User: The target is a formylmethanofuran dehydrogenase subunit E family protein from Archaea.

Target sequence: MIELPEDLQILKRFHGHLGPYVVVGYKMGKIGRQKINGKVSAIVRTGTRRPLSCIIDGIQFSSSCTLGKGNISIVDDGKACATFTGSGLIIDVMLRDEIKKLIDSTMSSDTEEKIALDLFHKDDDELFIVREIESTTSG

Starting nanobody, numbered sequentially like the target: QVQLQESGGGLVQPGGSLRLSCAASGSISSALFMGWYRQPPGKQREWVATILSSGSTIYADSVKGRFAISRDNAKNTVYLQMNDLKPEDTAVYYCNAFSVRGDSWGQGTQVTVSS

A model of the two together, with the target as the first chain:
């Protein structure tokens, strides 16, 4: 079997398992981190109900926006999306509805890791809609 | 957007086998995921099997070990081999494909397992 990528091995230990939504969050946080130079803050719109809330852990891991540092906040909208801000930029990252439907209809304890690995290896534009906006106010 | 057409349904005795086919009107290599769902009489549609873009296969617990999903990109076709069929497998079976342009569903094919 193919060995897990190093980051996913560490993510799995941090989160306690490797499911689709923690990988979704991992990829979202990487997008935000890569597009914004300097300090980043995140608003994650998932709420705190599993399994969708597992996105939060993935974002914390990859973006270094964490509760302990106070640069992440959670909004109980039940949406698979996050907003990253910093350096005069606003980056909205939203999981495509079709991907969310697949996850929600097929995920189980037996399938979750296979789905997670498949999502990890997909291109970002296959999974997400990303909007990049320059902030003209308090950047 | 891919158009999908199922075939291979029918009446079969318990313990029997059927092979469902799902012919696509476009290249299935462009689909992100392809799978099978079913709707038993009087119940909501439920997931059966998916072939992921990596080629890995995942199955609902109720069919694991009895059903096998596969795809043939050259024939633009996805298959569901159903073995050791049981009365609870009776349903309309739907082929499904997800792409960045949306999901596509077939018209459905009836599978009836009766003693």
């Amino acid at each position: 079997m193919i060995e897990l990528p190093e980051d996913l091995q560490i993510l799995k230990r941090f989160h306690g398992h490797l499911g689709p939504y923690v990988v979704v969050g991992y990829k979202m946080g990487k997008i935000g981190r890569q597009k914004i130079n300097g300090k980043v803050s995140a608003i994650v719109r998932t709420g705190t109900r599993r399994p969708l809330s597992c996105i939060i852990d993935g974002i914390q891991f990859s973006s270094s926006c964490t509760l302990g540092k106070g640069n992440i906040s959670i909004v109980d909208d039940g949406k698979a999306c996050a907003t990253f801000t910093g350096s005069g930029l606003i980056i909205d990252v939203m999981l495509r509805d079709e991907i969310k439907k697949l996850i929600d209809s097929t995920m189980s304890s037996d399938t979750e890791e296979k789905i997670a690995l498949d999502l990890f290896h997909k291109d970002d534009d296959e999974l997400f809609i990303v909007r990049e906006i320059e902030s003209t106010t308090s950047g | 957007q891919v158009q999908l057409q199922e075939s291979g349904g029918g009446l079969v005795q318990p313990g029997g086998s059927l092979r469902l086919s799902c012919a696509a009107s476009g290249s299935i290599s462009s689909a992100l995921f392809m799978g099978w769902y079913r709707q038993p009489p009087g119940k909501q549609r439920e997931w059966v099997a998916t072939i992921l873009s990596s080629g890995s296969t995942i199955y609902a617990d109720s069919v694991k070990g009895r059903f096998a999903i596969s795809r043939d990109n050259a024939k633009n076709t996805v298959y569901l081999q159903m073995n050791d069929l049981k009365p609870e497998d009776t349903a309309v079976y739907y082929c499904n494909a997800f792409s960045v342009r949306g999901d596509s569903w077939g018209q459905g094919t009836q599978v009836t397992v009766s003693s």

Expert: The structures and binding effects here are model predictions, so experiments might show something different.

User: The first mutant is Leu52Phe + Thr57Glu + Phe98Lys + Asp103Leu. Leu52 rests on target Lys114 and Asp118, and Thr57's backbone hydrogen-bonds to Lys114. Phe98 meets target Glu98 and Leu102, while Asp103 grazes Glu98 and Lys101. Which direction does predicted binding move?

Expert: Downward, and the mutant has no reliable pose. Burying a lysine against target Leu102 could be costly, but any of the swaps may be responsible. The starting design remains the current lead.

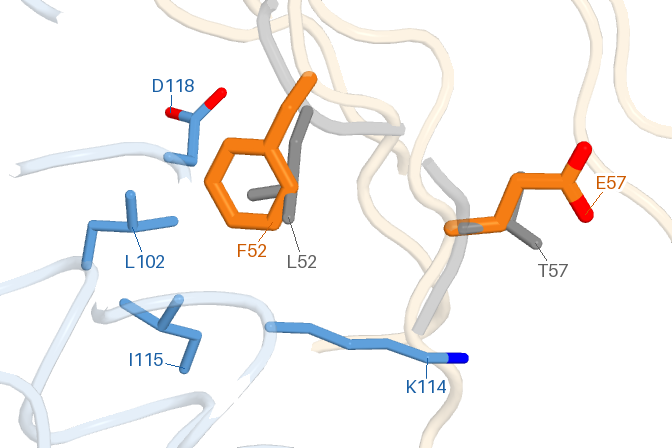
Leu52Phe and Thr57Glu near target Lys114 and Asp118, with old side chains gray, new ones orange and target residues blue. Throughout, dashed lines are the polar contacts of just the one model drawn; the text goes by what most predictions agree on, which may be fewer bonds.

User: Next is Leu32Phe + Phe33Met, in CDR1. Leu32 touches target Glu126, and Phe33 lies against Ile99, Leu102 and Lys122. Is this a stronger predicted binder than the current lead?

Expert: No, weaker, with an uncertain placement. Flexible methionine may cover that greasy patch less well than a flat ring, though the added bulk at 32 could also matter.

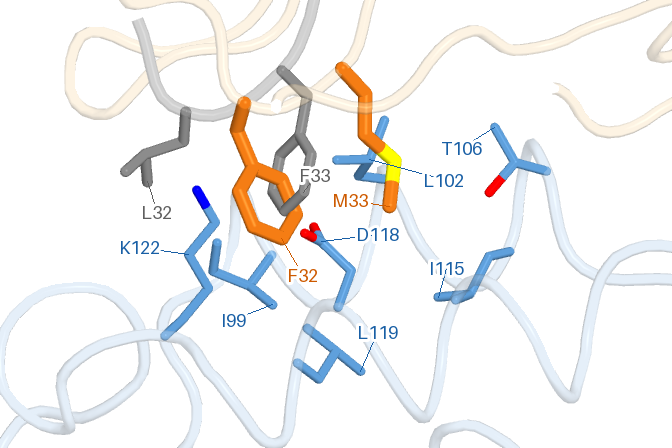
Phe33Met and Leu32Phe near target Ile99, Leu102 and Lys122.

User: Take Thr50Tyr + Ser53Asn + Thr57Trp + Ile58Phe, in CDR2. Thr50 brushes target Leu102 and Thr106, Ser53 hydrogen-bonds to Asp118 and Lys122, Thr57 bonds to Lys114, and Ile58 nestles among Thr106, Thr111, Lys114 and Ile115. Sort the prediction: stronger, weaker or no change?

Expert: Weaker, and its position on the target is unresolved. Three new aromatic side chains may crowd the target's helices.

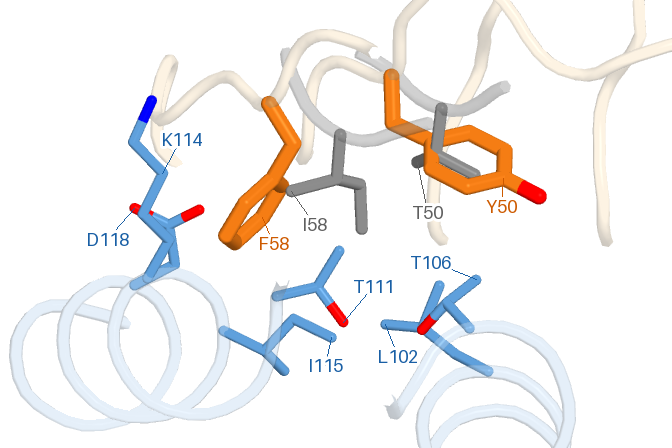
Ile58Phe and Thr50Tyr near target Leu102, Thr106 and Ile115.

User: Ile58 sits by target Ile115, and Phe98 by target Glu98 and Leu102. With Ile58Lys + Phe98Pro, would you expect a stronger or weaker binder?

Expert: Weaker, with no dependable pose. Lysine brings charge near target Lys114, and proline removes a ring while constraining CDR3's backbone. Either could hurt.

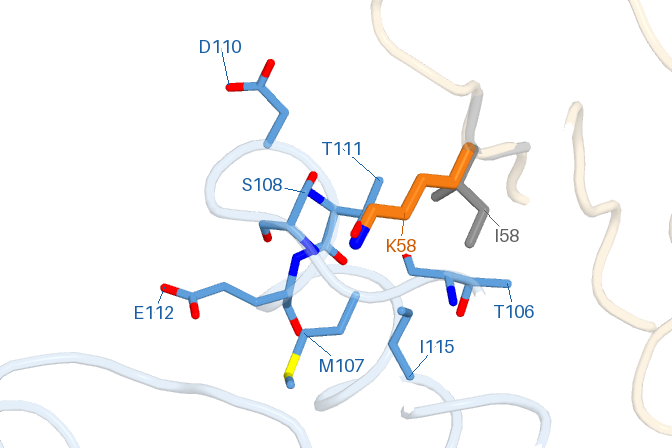
Ile58Lys, overlaid on the earlier pose, near target Thr106, Thr111 and Ile115.

User: Thr50 only skims the target, while Ser53 bonds to target Asp118 and Lys122. Which way does Thr50Gly + Ser53Asp move predicted binding?

Expert: Downward, and the docking is doubtful. Aspartate cannot donate serine's side-chain hydrogen bond and may repel target Asp118. Glycine might also loosen the binder's strand.

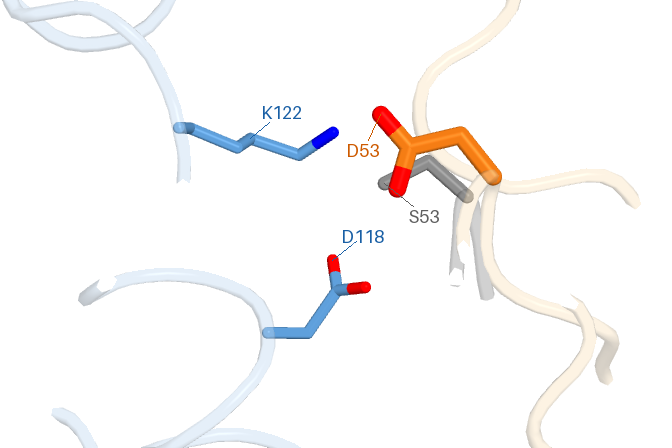
Ser53Asp, overlaid on the earlier pose, near target Asp118 and Lys122.

User: Ser54 hydrogen-bonds to target Asp118 through both backbone and side chain, and Ser56 has no consistent contact. Is Ser54Arg + Ser56Asp predicted to beat the current lead?

Expert: Yes, it is modelled as stronger and becomes the current lead. Arg54 keeps the backbone bond and lies against target Asp118 and His121, while Asp56 just reaches Lys114. Extra surface and complementary charges may help, though neither swap is isolated.

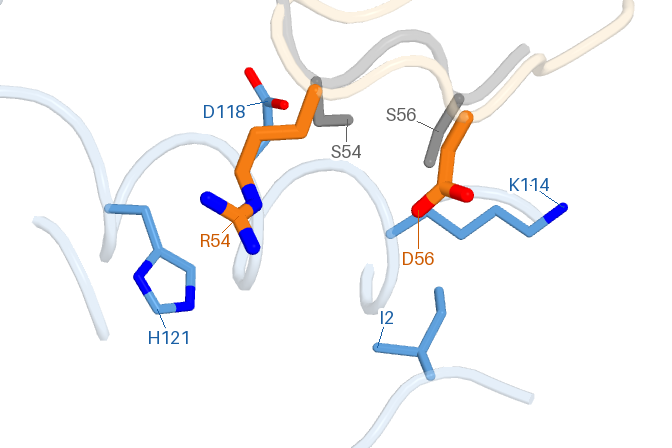
Ser54Arg and Ser56Asp near target Lys114, Asp118 and His121.

User: Now Ser53Arg + Thr57Glu + Ile58Thr. Ser53 bonds to target Asp118 and Lys122, Thr57 bonds to Lys114, and Ile58 contacts Thr111, Lys114 and Ile115. Which predicted bin: stronger, weaker or unchanged?

Expert: Much weaker, without a trustworthy pose. Arginine may crowd and repel target Lys122, and threonine offers Ile115 less hydrophobic surface.

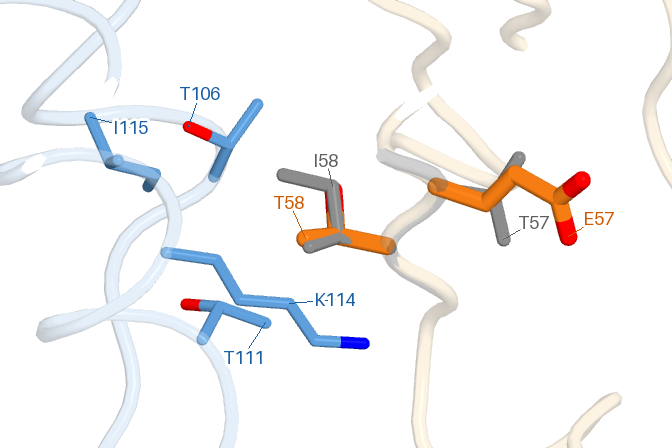
Ile58Thr and Thr57Glu, overlaid on the earlier pose, near target Thr111, Lys114 and Ile115.

User: Ile58 keeps those same neighbours, Phe98 now lies on target Glu98 and Ile99, and Asp103 skims Glu98 and Lys101. Would you expect Ile58Leu + Phe98Ile + Asp103Glu to bind more strongly or more weakly?

Expert: More strongly, by prediction, so all three swaps carry forward. Leu58 retains isoleucine's partners, Ile98 meets target Glu98 and Leu102, and Glu103 leans on Glu98. Ser99's backbone gains a hydrogen bond to target Arg96, and Asp56 settles against Lys114.

Thr57 loses its bond, Arg54 its packing on target Asp118, and Val100 a contact with Arg96. These chemically mild swaps may together seat the loops better.

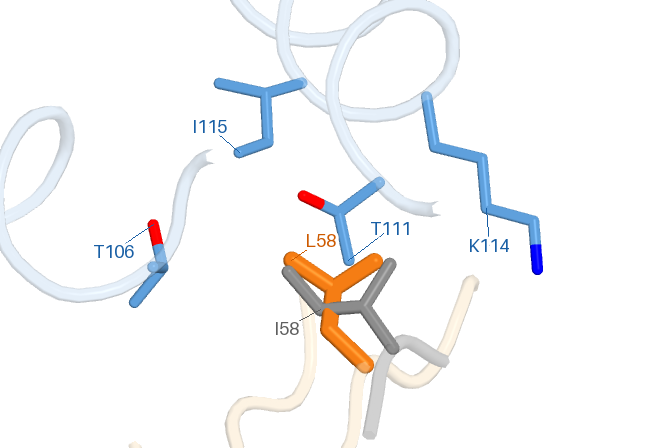
Ile58Leu among target Thr106, Thr111, Lys114 and Ile115.

User: Ser99's backbone bonds to target Arg96, and Glu103 touches target Glu98. Where does Ser99Thr + Glu103Asp take predicted binding?

Expert: Nowhere; it stays about flat, and the current lead is kept. Both contacts survive, probably because the backbone bond needs no particular side chain and either acid can reach target Glu98.

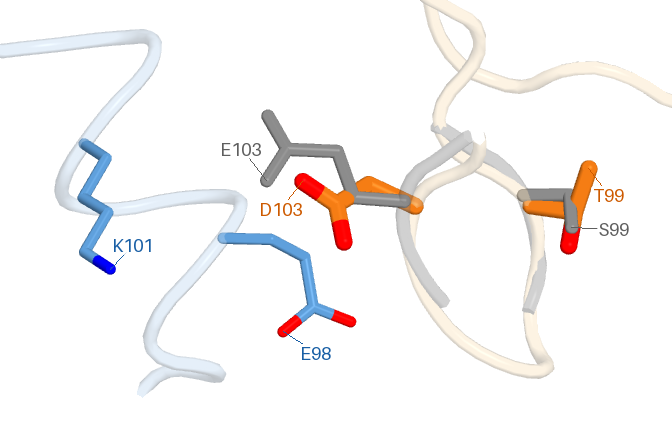
Ser99Thr and Glu103Asp near target Glu98 and Lys101.

User: Leu32 rests on target Lys122 and Glu126, Leu52 on Lys114 and Asp118, and Gly102 grazes Arg96 and Glu98. Is Leu32Ile + Leu52Phe + Gly102Ser a stronger predicted binder?

Expert: No, far weaker, and it cannot be placed with confidence. A ring at 52 may be too bulky against the helix, or CDR3 may need glycine's flexibility.

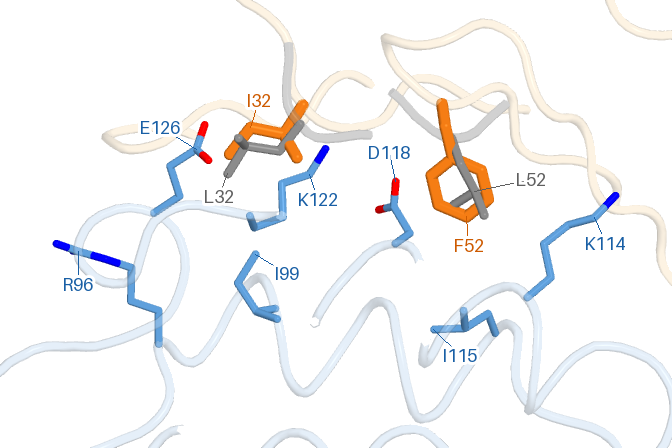
Leu32Ile and Leu52Phe near target Lys114, Asp118, Lys122 and Glu126.

User: Consider Ala31Phe + Phe33Leu + Leu52Phe + Ile98Ala. Ala31 has no lasting contact, Phe33 covers target Leu102 and Lys122, Leu52 meets Lys114 and Asp118, and Ile98 touches Glu98 and Leu102. Is the prediction stronger, weaker or unchanged?

Expert: Far weaker, with the pose in doubt. Two side chains covering target Leu102 shrink together, which could leave a gap, and Leu52Phe is again a suspect.

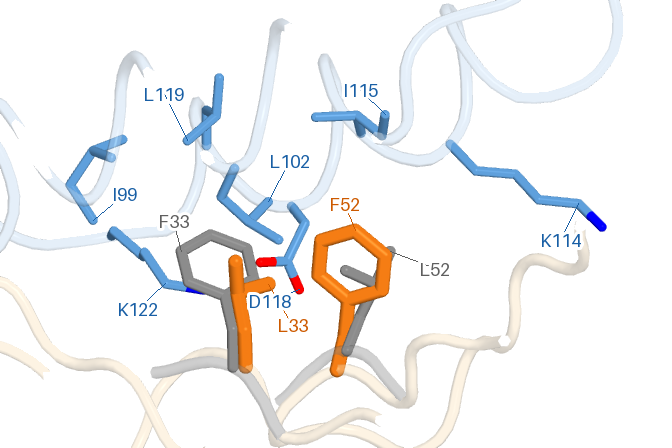
Phe33Leu and Leu52Phe, overlaid on the earlier pose, near target Leu102, Asp118 and Lys122.

User: Phe33Ile + Leu52Phe replaces the ring on target Leu102 and Lys122, and the leucine on Lys114 and Asp118. Would you call the predicted result stronger or weaker?

Expert: Much weaker, and no convincing arrangement emerges. Both positions stay hydrophobic, which suggests that shape matters at one or both.

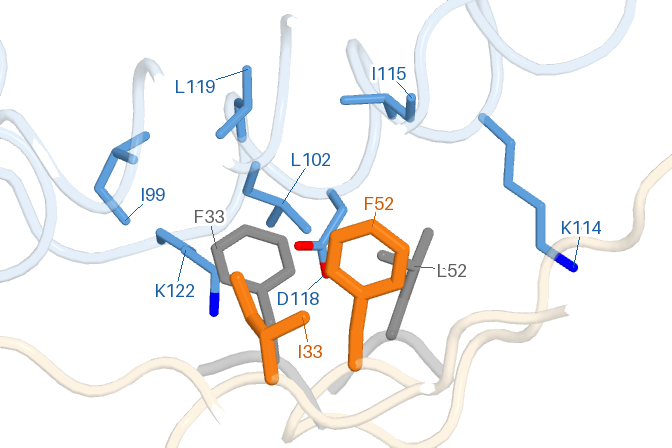
Leu52Phe and Phe33Ile near target Leu102, Lys114, Asp118 and Lys122.

User: Leu58 sits among target Thr111, Lys114 and Ile115, while Gly102 brushes Arg96 and Glu98. Which direction does predicted binding take with Leu58Asp + Gly102Ser?

Expert: Sharply downward, with an unreliable pose. Even with target Lys114 nearby, stripping water from aspartate beside Ile115 is probably costly. Gly102Ser may contribute too.

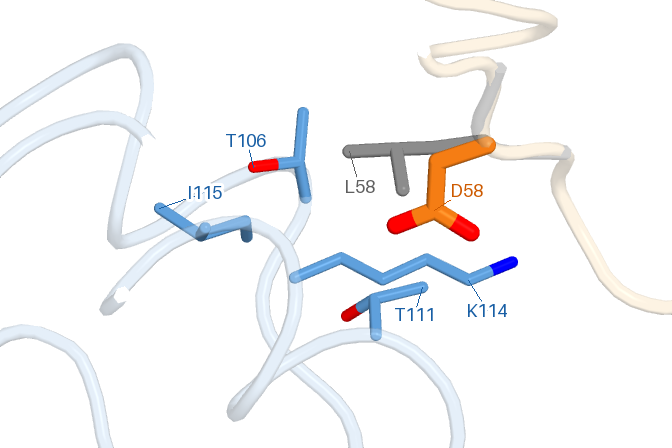
Leu58Asp, overlaid on the earlier pose, near target Thr111, Lys114 and Ile115.

User: Phe33 covers target Leu102 and Lys122, and Arg54 touches His121 while its backbone bonds to Asp118. Is Phe33Leu + Arg54Ser predicted to be stronger than the current lead?

Expert: No, much weaker, and its placement is unclear. The starting design docks with Ser54, so suspicion falls more on the missing ring.

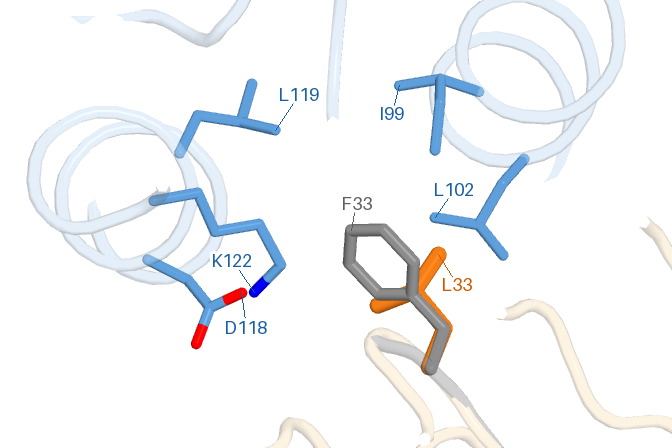
Phe33Leu, overlaid on the earlier pose, near target Ile99, Leu102 and Lys122.

User: Ser53 hydrogen-bonds to target Asp118 and Lys122, and Val100 rests on Glu126. Sort the prediction for Ser53Gln + Val100Lys: stronger, weaker or no change?

Expert: Stronger, making this the current lead. Lys100 keeps touching target Glu126, forms a salt bridge with Asp125 and bonds to Arg96 through its backbone. Gln53 retains the Lys122 bond but holds Asp118 by backbone alone, and Leu32's backbone gains a bond to Lys122. A positive charge beside two target acids is a plausible reason, though glutamine may share the credit.

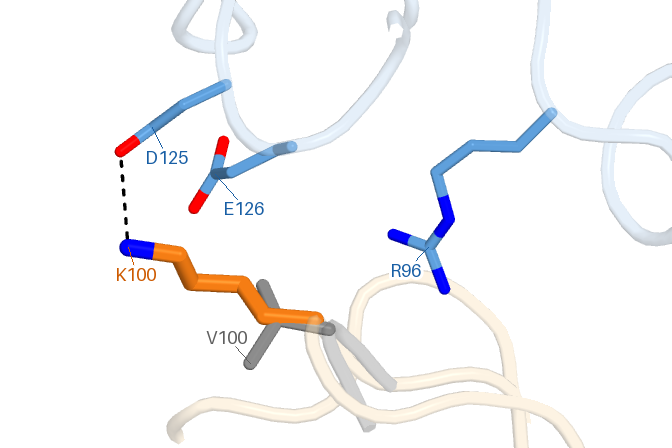
Val100Lys near target Arg96, Asp125 and Glu126.

User: Next is Ala31Phe + Phe33Thr + Gln53Ser + Arg54Ser. Ala31 has no regular partner, and Phe33 spans target Ile99, Leu102 and Lys122. Gln53 bonds to target Asp118 and Lys122, while Arg54 bonds to Asp118 and touches His121. Would you expect stronger or weaker binding?

Expert: Far weaker, as modelled. Thr33 reaches only target Leu102. Ser53 bonds to Asp118 and Lys122, Ser54 merely grazes Asp118, and Phe31 finds no partner. Leu32's backbone bond and Lys100's salt bridge vanish, suggesting that losing the ring may unsettle neighbouring contacts.

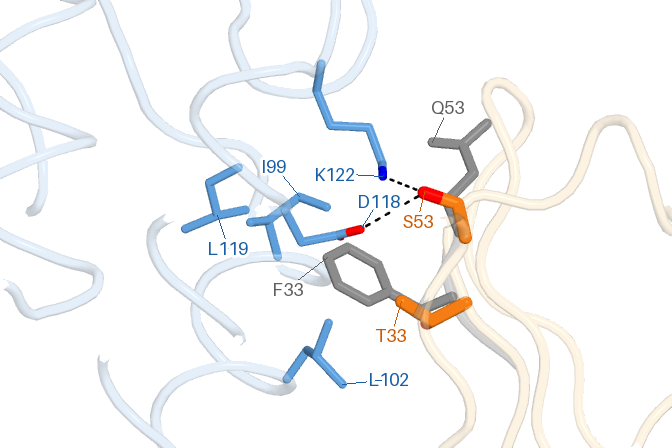
Phe33Thr and Gln53Ser near target Leu102, Asp118 and Lys122.

User: Take Ala31Phe + Met34Ala + Arg54Ser + Ser99Tyr. Ala31 and Met34 make no stable target contact, Arg54 engages target Asp118 and His121, and Ser99's backbone bonds to Arg96. Which way does predicted binding move?

Expert: Upward, and all four swaps enter the current lead. Phe31 and Ala34 stay off the target, Ser54 skims Asp118, and Tyr99 keeps the backbone bond. Gly102's backbone now bonds to target Arg96, and Ile98 reaches Ile99.

Meanwhile Phe33 leaves target Ile99, Gln53 loses Asp118, and Asp56 stops packing on Lys114. The contacts don't clearly explain the gain. Since Ala31Phe and Arg54Ser are tolerated here, the previous mutant's drop more likely comes from Phe33Thr or Gln53Ser.

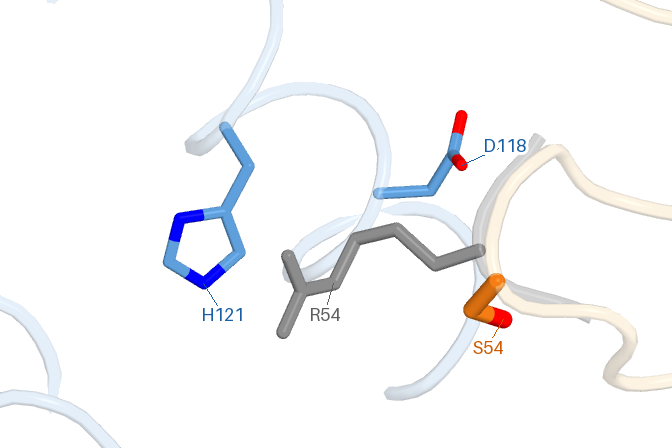
Arg54Ser near target Asp118 and His121.

User: Phe33 lies on target Leu102 and Lys122, and Ile98 on target Glu98, Ile99 and Leu102. Is Phe33His + Ile98Leu a stronger predicted binder than the current lead?

Expert: No, far weaker, with no secure pose. Histidine's smaller, more polar ring may suit target Leu102 poorly, and leucine's different branching could also disturb the fit.

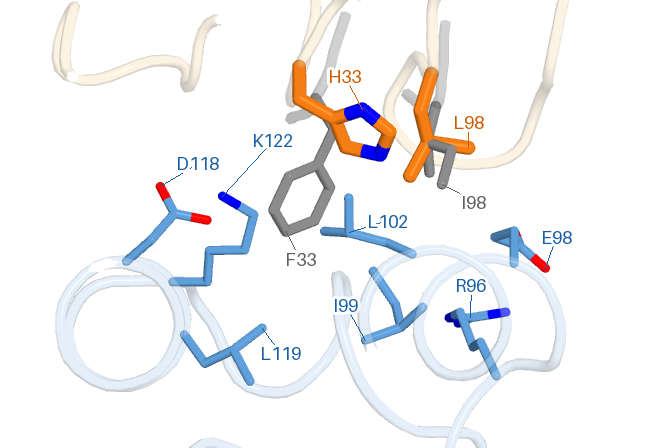
Ile98Leu and Phe33His near target Ile99, Leu102 and Lys122.

User: Which design comes out best overall?

Expert: The current lead, carrying Ala31Phe + Met34Ala + Ser53Gln + Ser56Asp + Ile58Leu + Phe98Ile + Ser99Tyr + Val100Lys + Asp103Glu, with position 54 back to serine. It is predicted to bind far better than the start, with a confidently modelled interface.

Final sequence: QVQLQESGGGLVQPGGSLRLSCAASGSISSFLFAGWYRQPPGKQREWVATILQSGDTLYADSVKGRFAISRDNAKNTVYLQMNDLKPEDTAVYYCNAIYKRGESWGQGTQVTVSS

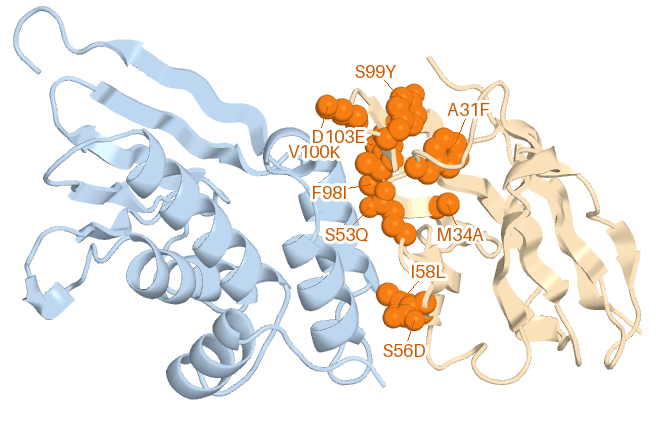
The whole final complex, with the target pale blue, the binder pale orange and side chains that differ from the start as orange spheres.

User: What does this target want from a binder?

Expert: The predictions favor hydrophobic side chains fitted to its helices: Phe33 over target Leu102 and Lys122, isoleucine at 98 by Ile99 and Leu102, Leu52 along Lys114 and Asp118, and leucine or isoleucine at 58 against Thr111 and Ile115. Binder Trp47 covers target Ser105 and Thr106, and Leu32 meets Lys122 and Glu126.

Around that core, they favor glutamine or serine at 53 bonding to target Lys122, Lys100 pairing with Asp125, and a CDR3 backbone that bonds to Arg96. The unchanged framework Lys64 pairs with target Asp110. Binder positions 54, 99 and 103 look more forgiving.

The predictions argue against replacing Phe33 or Gly102, putting phenylalanine at 52, charging 53, making 58 polar or aromatic, and putting lysine, proline or alanine at 98. Every swap comes with others, so these preferences are inferred from combinations.